# A nanobody against a Stappiaceae head-tail adaptor protein

Target, the head-tail adaptor protein: MRAGDLNVPVVLLEPVHAVGPDGTASWSFTQAGADFAAIRLRGQGESDTAGRLDGTATHDIWLRYRPDVKSGWKLMVGSRTFRLLSVADPDAQYRKLVCRAEEEGT

Starting nanobody: EVQLVESGGGLVQPGGSLTLSCAASGFIYEALLLAWYRQAPGKKRELVAAIIDDGRTKYMDSVKGRFTISRDNAKNSVYLQMNSLRAEDTAVYYCARLPSGLPAEWSWGQGTLVTVSS

Here is the predicted structure of the unmutated complex.
Amino acid sequence: MRAGDLNVPVVLLEPVHAVGPDGTASWSFTQAGADFAAIRLRGQGESDTAGRLDGTATHDIWLRYRPDVKSGWKLMVGSRTFRLLSVADPDAQYRKLVCRAEEEGT
Amino acid sequence: EVQLVESGGGLVQPGGSLTLSCAASGFIYEALLLAWYRQAPGKKRELVAAIIDDGRTKYMDSVKGRFTISRDNAKNSVYLQMNSLRAEDTAVYYCARLPSGLPAEWSWGQGTLVTVSS
């Protein structure tokens, strides 16, 4: 799916953390805004090994370029939630991001 | 509890126009995302148009140039102006809303029927 076909509405979630009174770190997520994405199930009609460091990835996700999104963020599509494993600007042209993602609950 | 109420559907001839409206009731939040979806008989619900909190819009290819989504934040409302209607636009149209804040749950209306027929 091409970047020009970014037509799936999504909500981006930024991880935030706090350290409790006992020194225990915890994580939660806050809304960082809405955007449009393209989402593709990995392996449909393609070879499987392009992202060896992303062995748990279930989907590829495209966004317009934005400087804030990085690995560890989450993305929601309706009731579906995706954990972003890696985020890259593949041609360094500040036009798009390609994310390797794992769908939660699968 | 926020409820969404669609209005403006009806029977219209091909080439005609309709304006759909969607108003939120109950406690008011600024929406991150507002959208119109439609579902024709025997088909999956599909995105028609969306507007997000930074003002960008997206349209499905078949409605580009004919449909316009807009929002009125003071009235907590979203509109879909539909021009040059075609038979394939016949569907139940649903308003969808994702408010800012938590919980971040989608709200859906009950739908309004648009029928485009001679």
């Amino acid at each position: 799916m091409r970047a020009g076909d970014l037509n799936v509405p999504v909500v981006l979630l930024e991880p935030v953390h706090a350290v409790g009174p006992d020194g225990t770190a915890s994580w939660s997520f806050t809304q960082a805004g809405a955007d449009f994405a393209a989402i593709r199930l990995r392996g449909q009609g393609e070879s499987d090994t392009a992202g060896r460091l992303d062995g748990t990835a279930t989907h590829d996700i495209w966004l317009r370029y934005r400087p804030d999104v990085k690995s560890g963020w989450k993305l929601m599509v309706g009731s579906r939630t995706f954990r972003l494993l890696s985020v890259a600007d593949p041609d360094a042209q500040y036009r798009k991001l390609v994310c390797r993602a794992e769908e939660e609950g699968t | 509890e926020v409820q969404l109420v669609e209005s403006g559907g009806g029977l219209v001839q091909p080439g005609g126009s309709l304006t759909l409206s969607c108003a939120a009731s109950g406690f008011i939040y600024e929406a991150l995302l507002l959208a119109w979806y439609r579902q024709a008989p025997g088909k999956k619900r599909e995105l028609v148009a969306a507007i997000i909190d930074d003002g960008r819009t997206k349209y499905m290819d078949s409605v580009k140039g004919r449909f316009t989504i807009s929002r009125d934040n003071a009235k907590n409302s979203v509109y879909l102006q539909m021009n040059s209607l075609r038979a394939e636009d016949t569907a139940v149209y649903y308003c969808a809303r994702l408010p800012s804040g938590l919980p971040a749950e989608w709200s859906w209306g009950q739908g309004t029927l648009v029928t485009v027929s001679s």

The site lay mainly on the target's strands, where Pro9, Val10, Val11, Ala34, Phe36 and Met76 were accompanied by the polar Gln31, Asp35 and Arg64. Loops contributed Asp5, Leu6 and Gly78.

All structures here were computed, so every effect on binding is a prediction, not a measurement. Each variant was made from the template, the best design up to that point. Mutations refer to the binder, and numbering is sequential along each chain rather than by an antibody scheme.

## A50M+R56D

Ala50 and Arg56, both in CDR2, had no assignable contacts because the starting design lacked a reliable pose. The predicted binding call for A50M+R56D was a loss. The variant could not be placed either, so the effects of added bulk and reversed charge remained unclear.

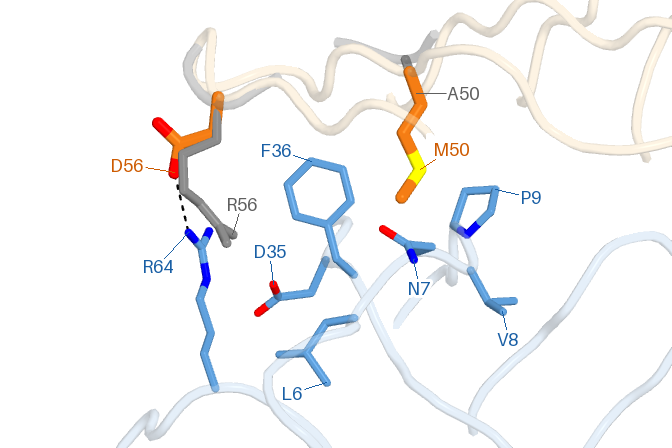
R56D and A50M near target Pro9, Asp35, Phe36 and Arg64, with old side chains gray, new ones orange and target residues blue. Here and below, any dashes link polar atoms that lie close in one sampled model; a bond that most other predictions lack is treated as absent in the text.

## L33M+A50F+G101L

These mutations changed Leu33 in CDR1, Ala50 in CDR2 and Gly101 in CDR3, none with known partners. The variant entered the series as a predicted regression from the template. No dependable binding geometry emerged to explain why.

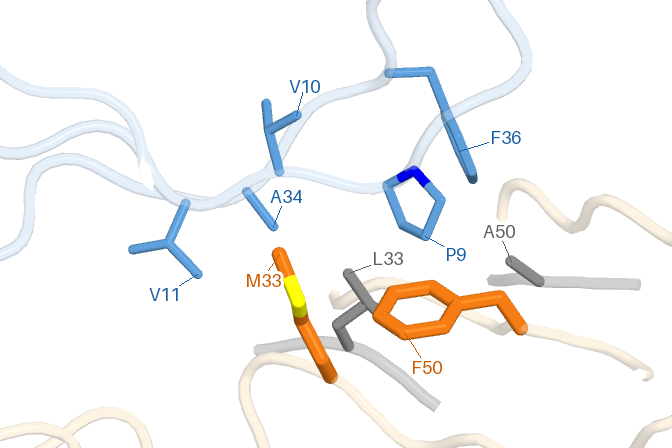
L33M and A50F near target Pro9, Val11, Ala34 and Phe36.

## A50N+S100K

An amide replaced the methyl of Ala50, and a positive charge replaced the hydroxyl of CDR3 Ser100, again on the unplaced template. The expected effect on affinity was detrimental. The complex stayed undefined, and neither mutation could be singled out.

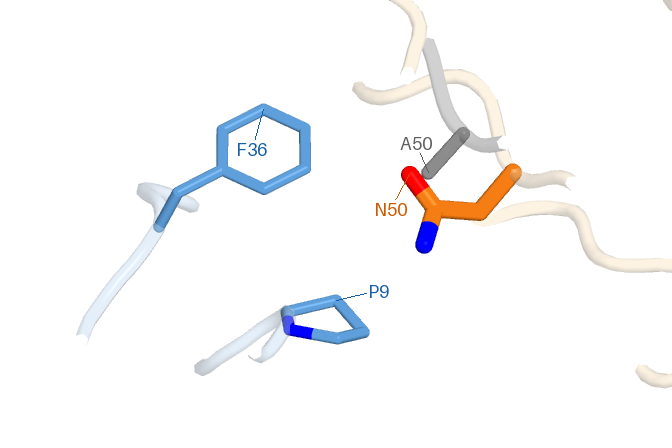
A50N beside target Pro9 and Phe36.

## D53Y

CDR2 Asp53, whose contacts were unknown, became a neutral aromatic residue. Benchmarked against the template, D53Y ranked lower for predicted binding. The model offered no structural reason, and the starting design remained the template.

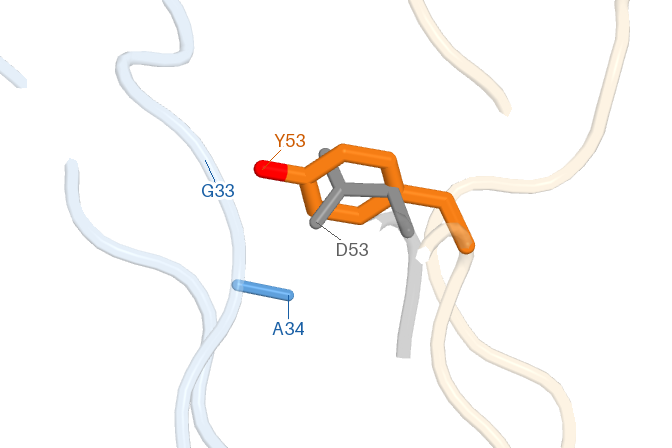
D53Y beside target Gly33 and Ala34.

## L33I+A104V

Leu33 and CDR3 Ala104, neither with defined contacts, gave way to β-branched residues. Built from the template, this variant was predicted to be by far the stronger binder, and both mutations were carried forward.

A well-defined pose appeared. Binder Ile33 rested against target Pro9, Val10, Val11 and Ala34, while Val104 met target Gln31 and Met76. Compact hydrophobic side chains with few conformations probably suited this strand surface, although their contributions were not separated.

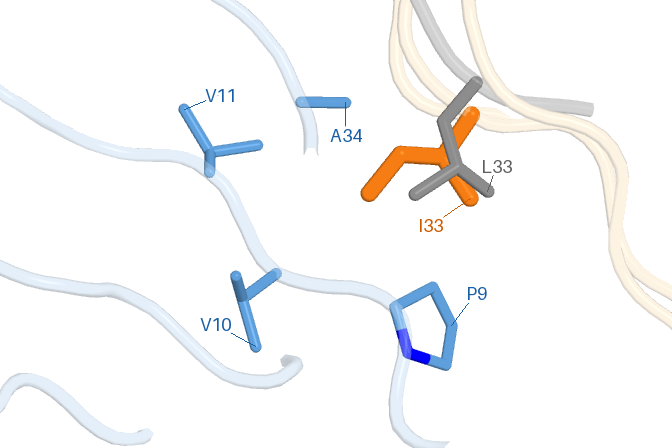
L33I among target Pro9, Val10, Val11 and Ala34.

## I52T+T57S+S100I

In CDR2, Ile52 had covered target Ala34, Asp35 and Phe36, and Thr57 had grazed Phe36. Ser100 had only brushed target Gln31. The computed binding call for I52T+T57S+S100I was a large loss. The pose became uncertain, possibly because the smaller, polar threonine could not replace the hydrophobic surface of Ile52, though the other mutations may have contributed.

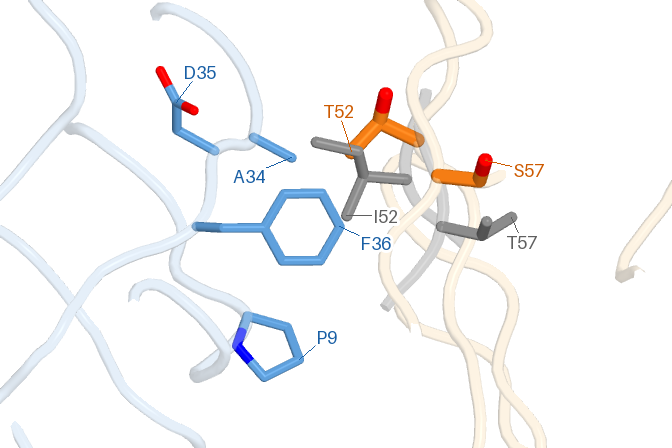
I52T and T57S near target Pro9, Ala34, Asp35 and Phe36.

## I33L+R56T

Ile33 had contacted target Pro9 through Val11 and Ala34. Arg56 had formed a salt bridge with target Asp35 and lain against Phe36 and the like-charged Arg64. Replacing both registered as a large predicted regression from the template.

No reliable pose survived. This fitted a preference for isoleucine's branching over leucine's at binder position 33, but the salt bridge was removed at the same time.

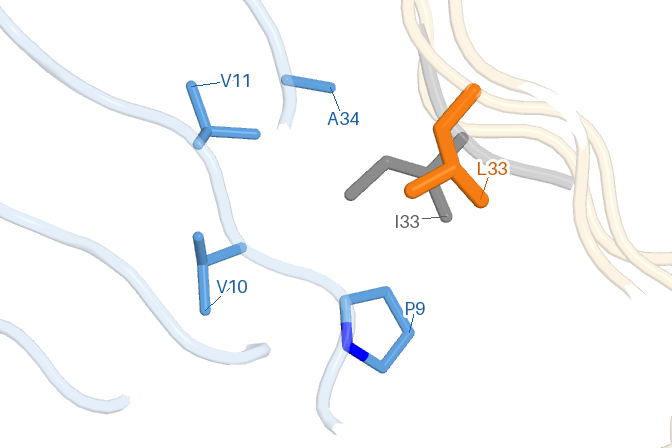
I33L among target Pro9, Val10, Val11 and Ala34.

## L98V

CDR3 Leu98 had packed against target Val11. The modelled effect of L98V on affinity was beneficial, and this variant became the template.

Val98 only skimmed Val11, which gained a contact with binder Val104 and lost its contact with Ile33. The benefit may have come from repacking around Val11, but the contacts did not clearly explain it.

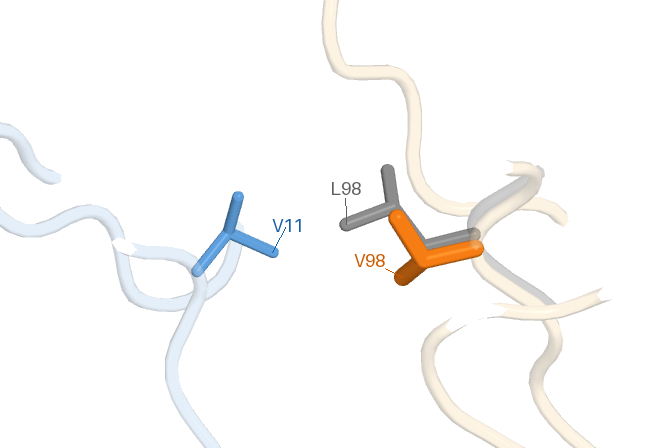
L98V beside target Val11.

## L32Q+D54W+K58Y

CDR1 Leu32 had leaned on target Val11 and Gln31. In CDR2, Asp54 had just reached target Arg64, while Lys58 had hydrogen-bonded to the backbone of target Leu6 and lain along Phe36. Compared with the template, the variant ranked far lower for predicted binding.

It could not be placed with confidence. Making a hydrophobic contact polar, inserting a bulky indole and removing the lysine's amino group were all plausible causes.

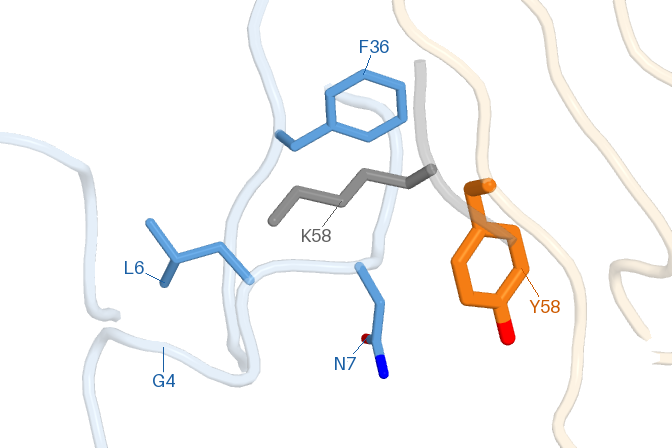
K58Y near target Leu6, Asn7 and Phe36.

## G101P+W106S

In CDR3, Gly101 had lightly touched target Gln31, and Trp106 had rested on target Gly78. The variant was predicted to be neither appreciably stronger nor weaker than the template, which was kept.

Neither new residue held a steady target contact. Binder Val104 lost target Val11 and Met76, while Leu32 gained target Gly33. The Trp106 contact therefore seemed dispensable, unless the rearrangement compensated for it.

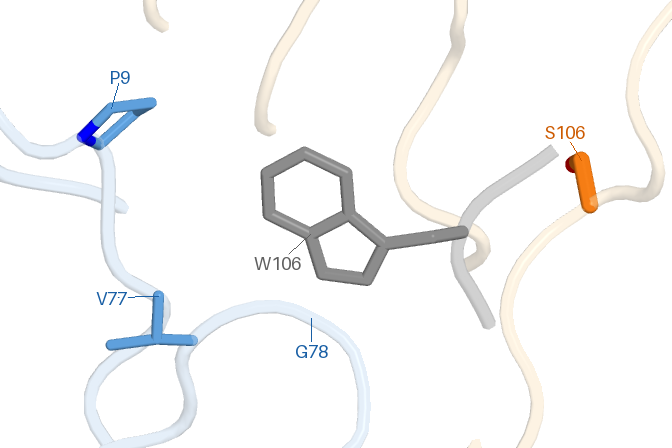
W106S near target Pro9, Val77 and Gly78.

## D53L+R56I+V98W

Asp53 had made glancing contact with target Gly33 and Ala34, as Val98 had with target Val11. Arg56 still paired with target Asp35 beside Phe36 and Arg64. The predicted binding call was a gain, and all three mutations passed into the template.

Trp98 spread across target Val11, Met76 and Gly78 and hydrogen-bonded to Gln31. Ile56 kept the Phe36 contact without the Asp35 salt bridge, and binder Asp54 now formed a salt bridge with target Arg64. Leu53 had no stable partner. Binder Ile33 traded target Val10 for Val11 and Leu32 gained Gly33, while Val104 left Val11 and Trp106 left Gly78.

The indole's broader reach and the removal of a positive charge beside Arg64 may both have helped, but neither was tested alone.

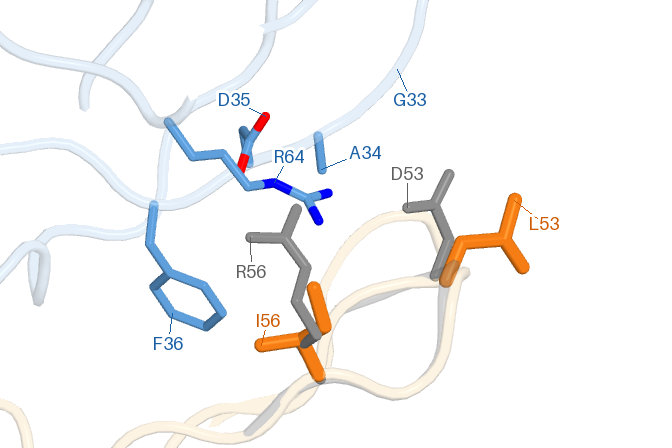
R56I and D53L near target Gly33, Ala34, Asp35, Phe36 and Arg64.

## I52L+D54N

Ile52 had sat on target Ala34, Asp35 and Phe36, and Asp54 had paired with target Arg64. The entry for I52L+D54N was a steep predicted regression. The binding geometry became indeterminate. Neutral asparagine cannot maintain a salt bridge, which offered a likely reason, although altered branching at position 52 could also have mattered.

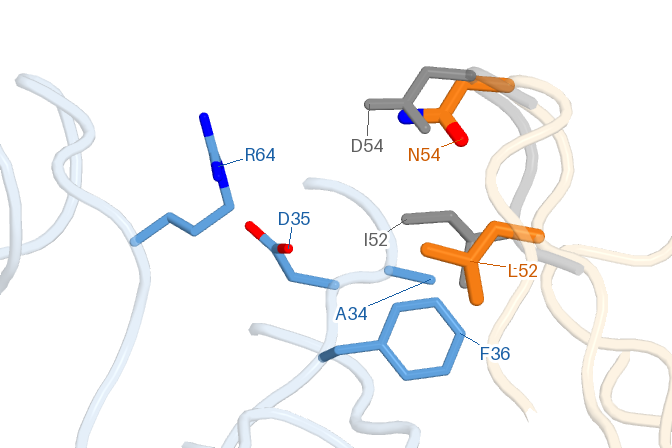
I52L and D54N near target Ala34, Asp35, Phe36 and Arg64.

## I52N+I56V+W98S

Ile52 and Ile56 had shared target Phe36, and Trp98 had engaged target Val11, Gln31, Met76 and Gly78. The expected effect of replacing all three was strongly detrimental to affinity. No trustworthy pose remained, probably because hydrophobic surface was stripped from CDR2 and CDR3 together.

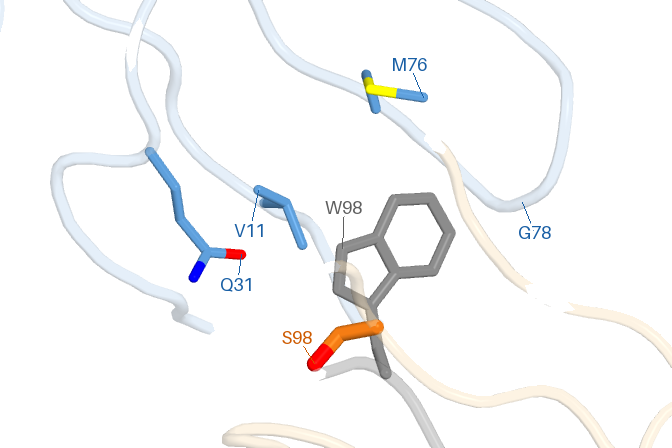
W98S among target Val11, Gln31, Met76 and Gly78.

## D54N+W98L

Asp54 had supplied the salt bridge to target Arg64, and Trp98 had spanned target Val11, Met76 and Gly78 while bonding to Gln31. Set against the template, the variant ranked far lower for computed binding.

Its pose was unresolved. Leu98 had supported a defined complex earlier, which cast suspicion on D54N, but that template had also retained Arg56. Either mutation, or both, could have been responsible.

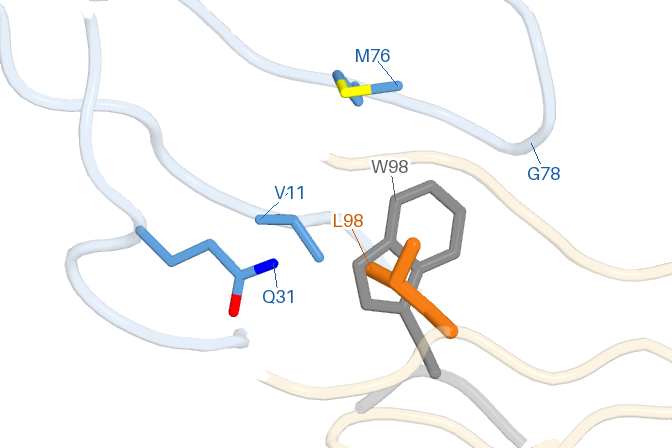
W98L among target Val11, Gln31, Met76 and Gly78.

## A50L

The methyl group of Ala50 had nestled against target Pro9 and Phe36. Made from the template by this mutation alone, A50L was predicted to be much the weaker binder.

It had no settled pose, suggesting too little room for leucine. Crowding would also fit the earlier variants carrying methionine, phenylalanine or asparagine here, though each had other mutations.

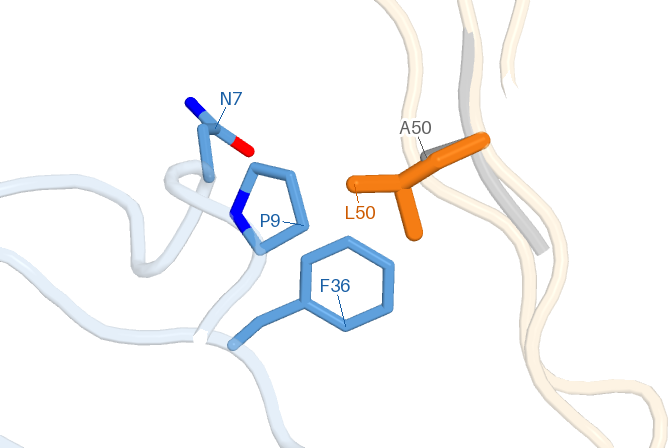
A50L laid onto the template's pose, near target Asn7, Pro9 and Phe36.

## I52L+I56L+P99R

Ile52 had contacted target Ala34, Asp35 and Phe36, Ile56 had touched Phe36, and the backbone of CDR3 Pro99 had hydrogen-bonded to target Gln31. The predicted binding call was a large loss.

The new residues kept those contacts. However, binder Trp98 and Ser100 lost their hydrogen bonds to Gln31 and Leu32 lost target Gly33, while Trp106 regained target Gly78. Removing the proline may have loosened CDR3, though a poorer fit of the leucines could not be excluded.

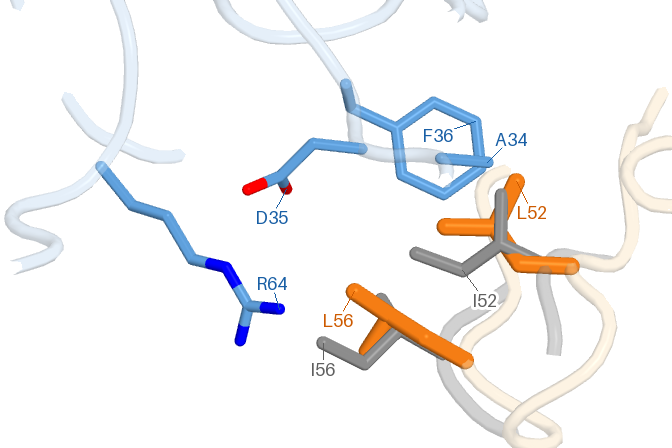
I52L and I56L near target Ala34, Asp35, Phe36 and Arg64.

## The resulting design: L33I+D53L+R56I+L98W+A104V

The best design came from L33I+A104V, then L98V, then D53L+R56I+V98W. It ranked far above the start for predicted binding and had a confidently modelled interface.

Its sequence: EVQLVESGGGLVQPGGSLTLSCAASGFIYEALILAWYRQAPGKKRELVAAIILDGITKYMDSVKGRFTISRDNAKNSVYLQMNSLRAEDTAVYYCARWPSGLPVEWSWGQGTLVTVSS

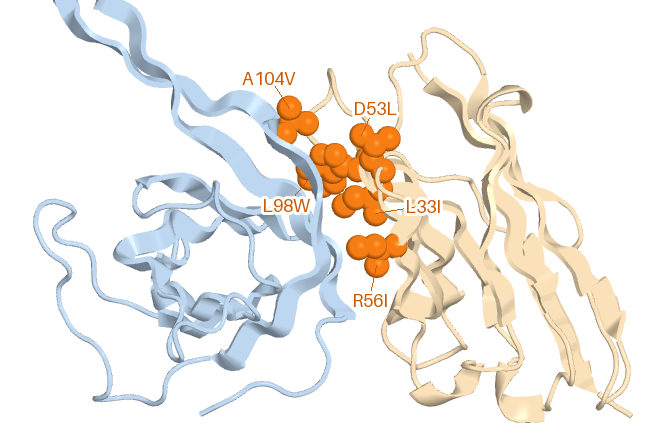
The whole complex, with the target pale blue, the binder pale orange and side chains that differ from the start as orange spheres.

## What the target wants from a binder

The predictions favored closely fitted hydrophobic side chains over the target's strands. Around target Pro9, Ala34 and Phe36, these were the binder's β-branched Ile33, Ile52 and Ile56, a small Ala50 and framework Leu47. Around target Val11, Gln31 and Met76, they were Leu32, a broad Trp98 and a compact Val104. Size alone did not govern position 98, since valine had also outranked leucine.

The favored polar contacts were an acid at binder position 54 facing target Arg64, a Lys58 hydrogen bond to the backbone of target Leu6, and hydrogen bonds to target Gln31 from Trp98 and the backbone of Pro99 through Gly101.

The predictions argued most directly against bulk at position 50. With less certainty, because the mutations came in groups, they also disfavored leucine at 33 or 52, polar replacements at 32, 52 or 98, neutralizing Asp54, and replacing Lys58 or Pro99.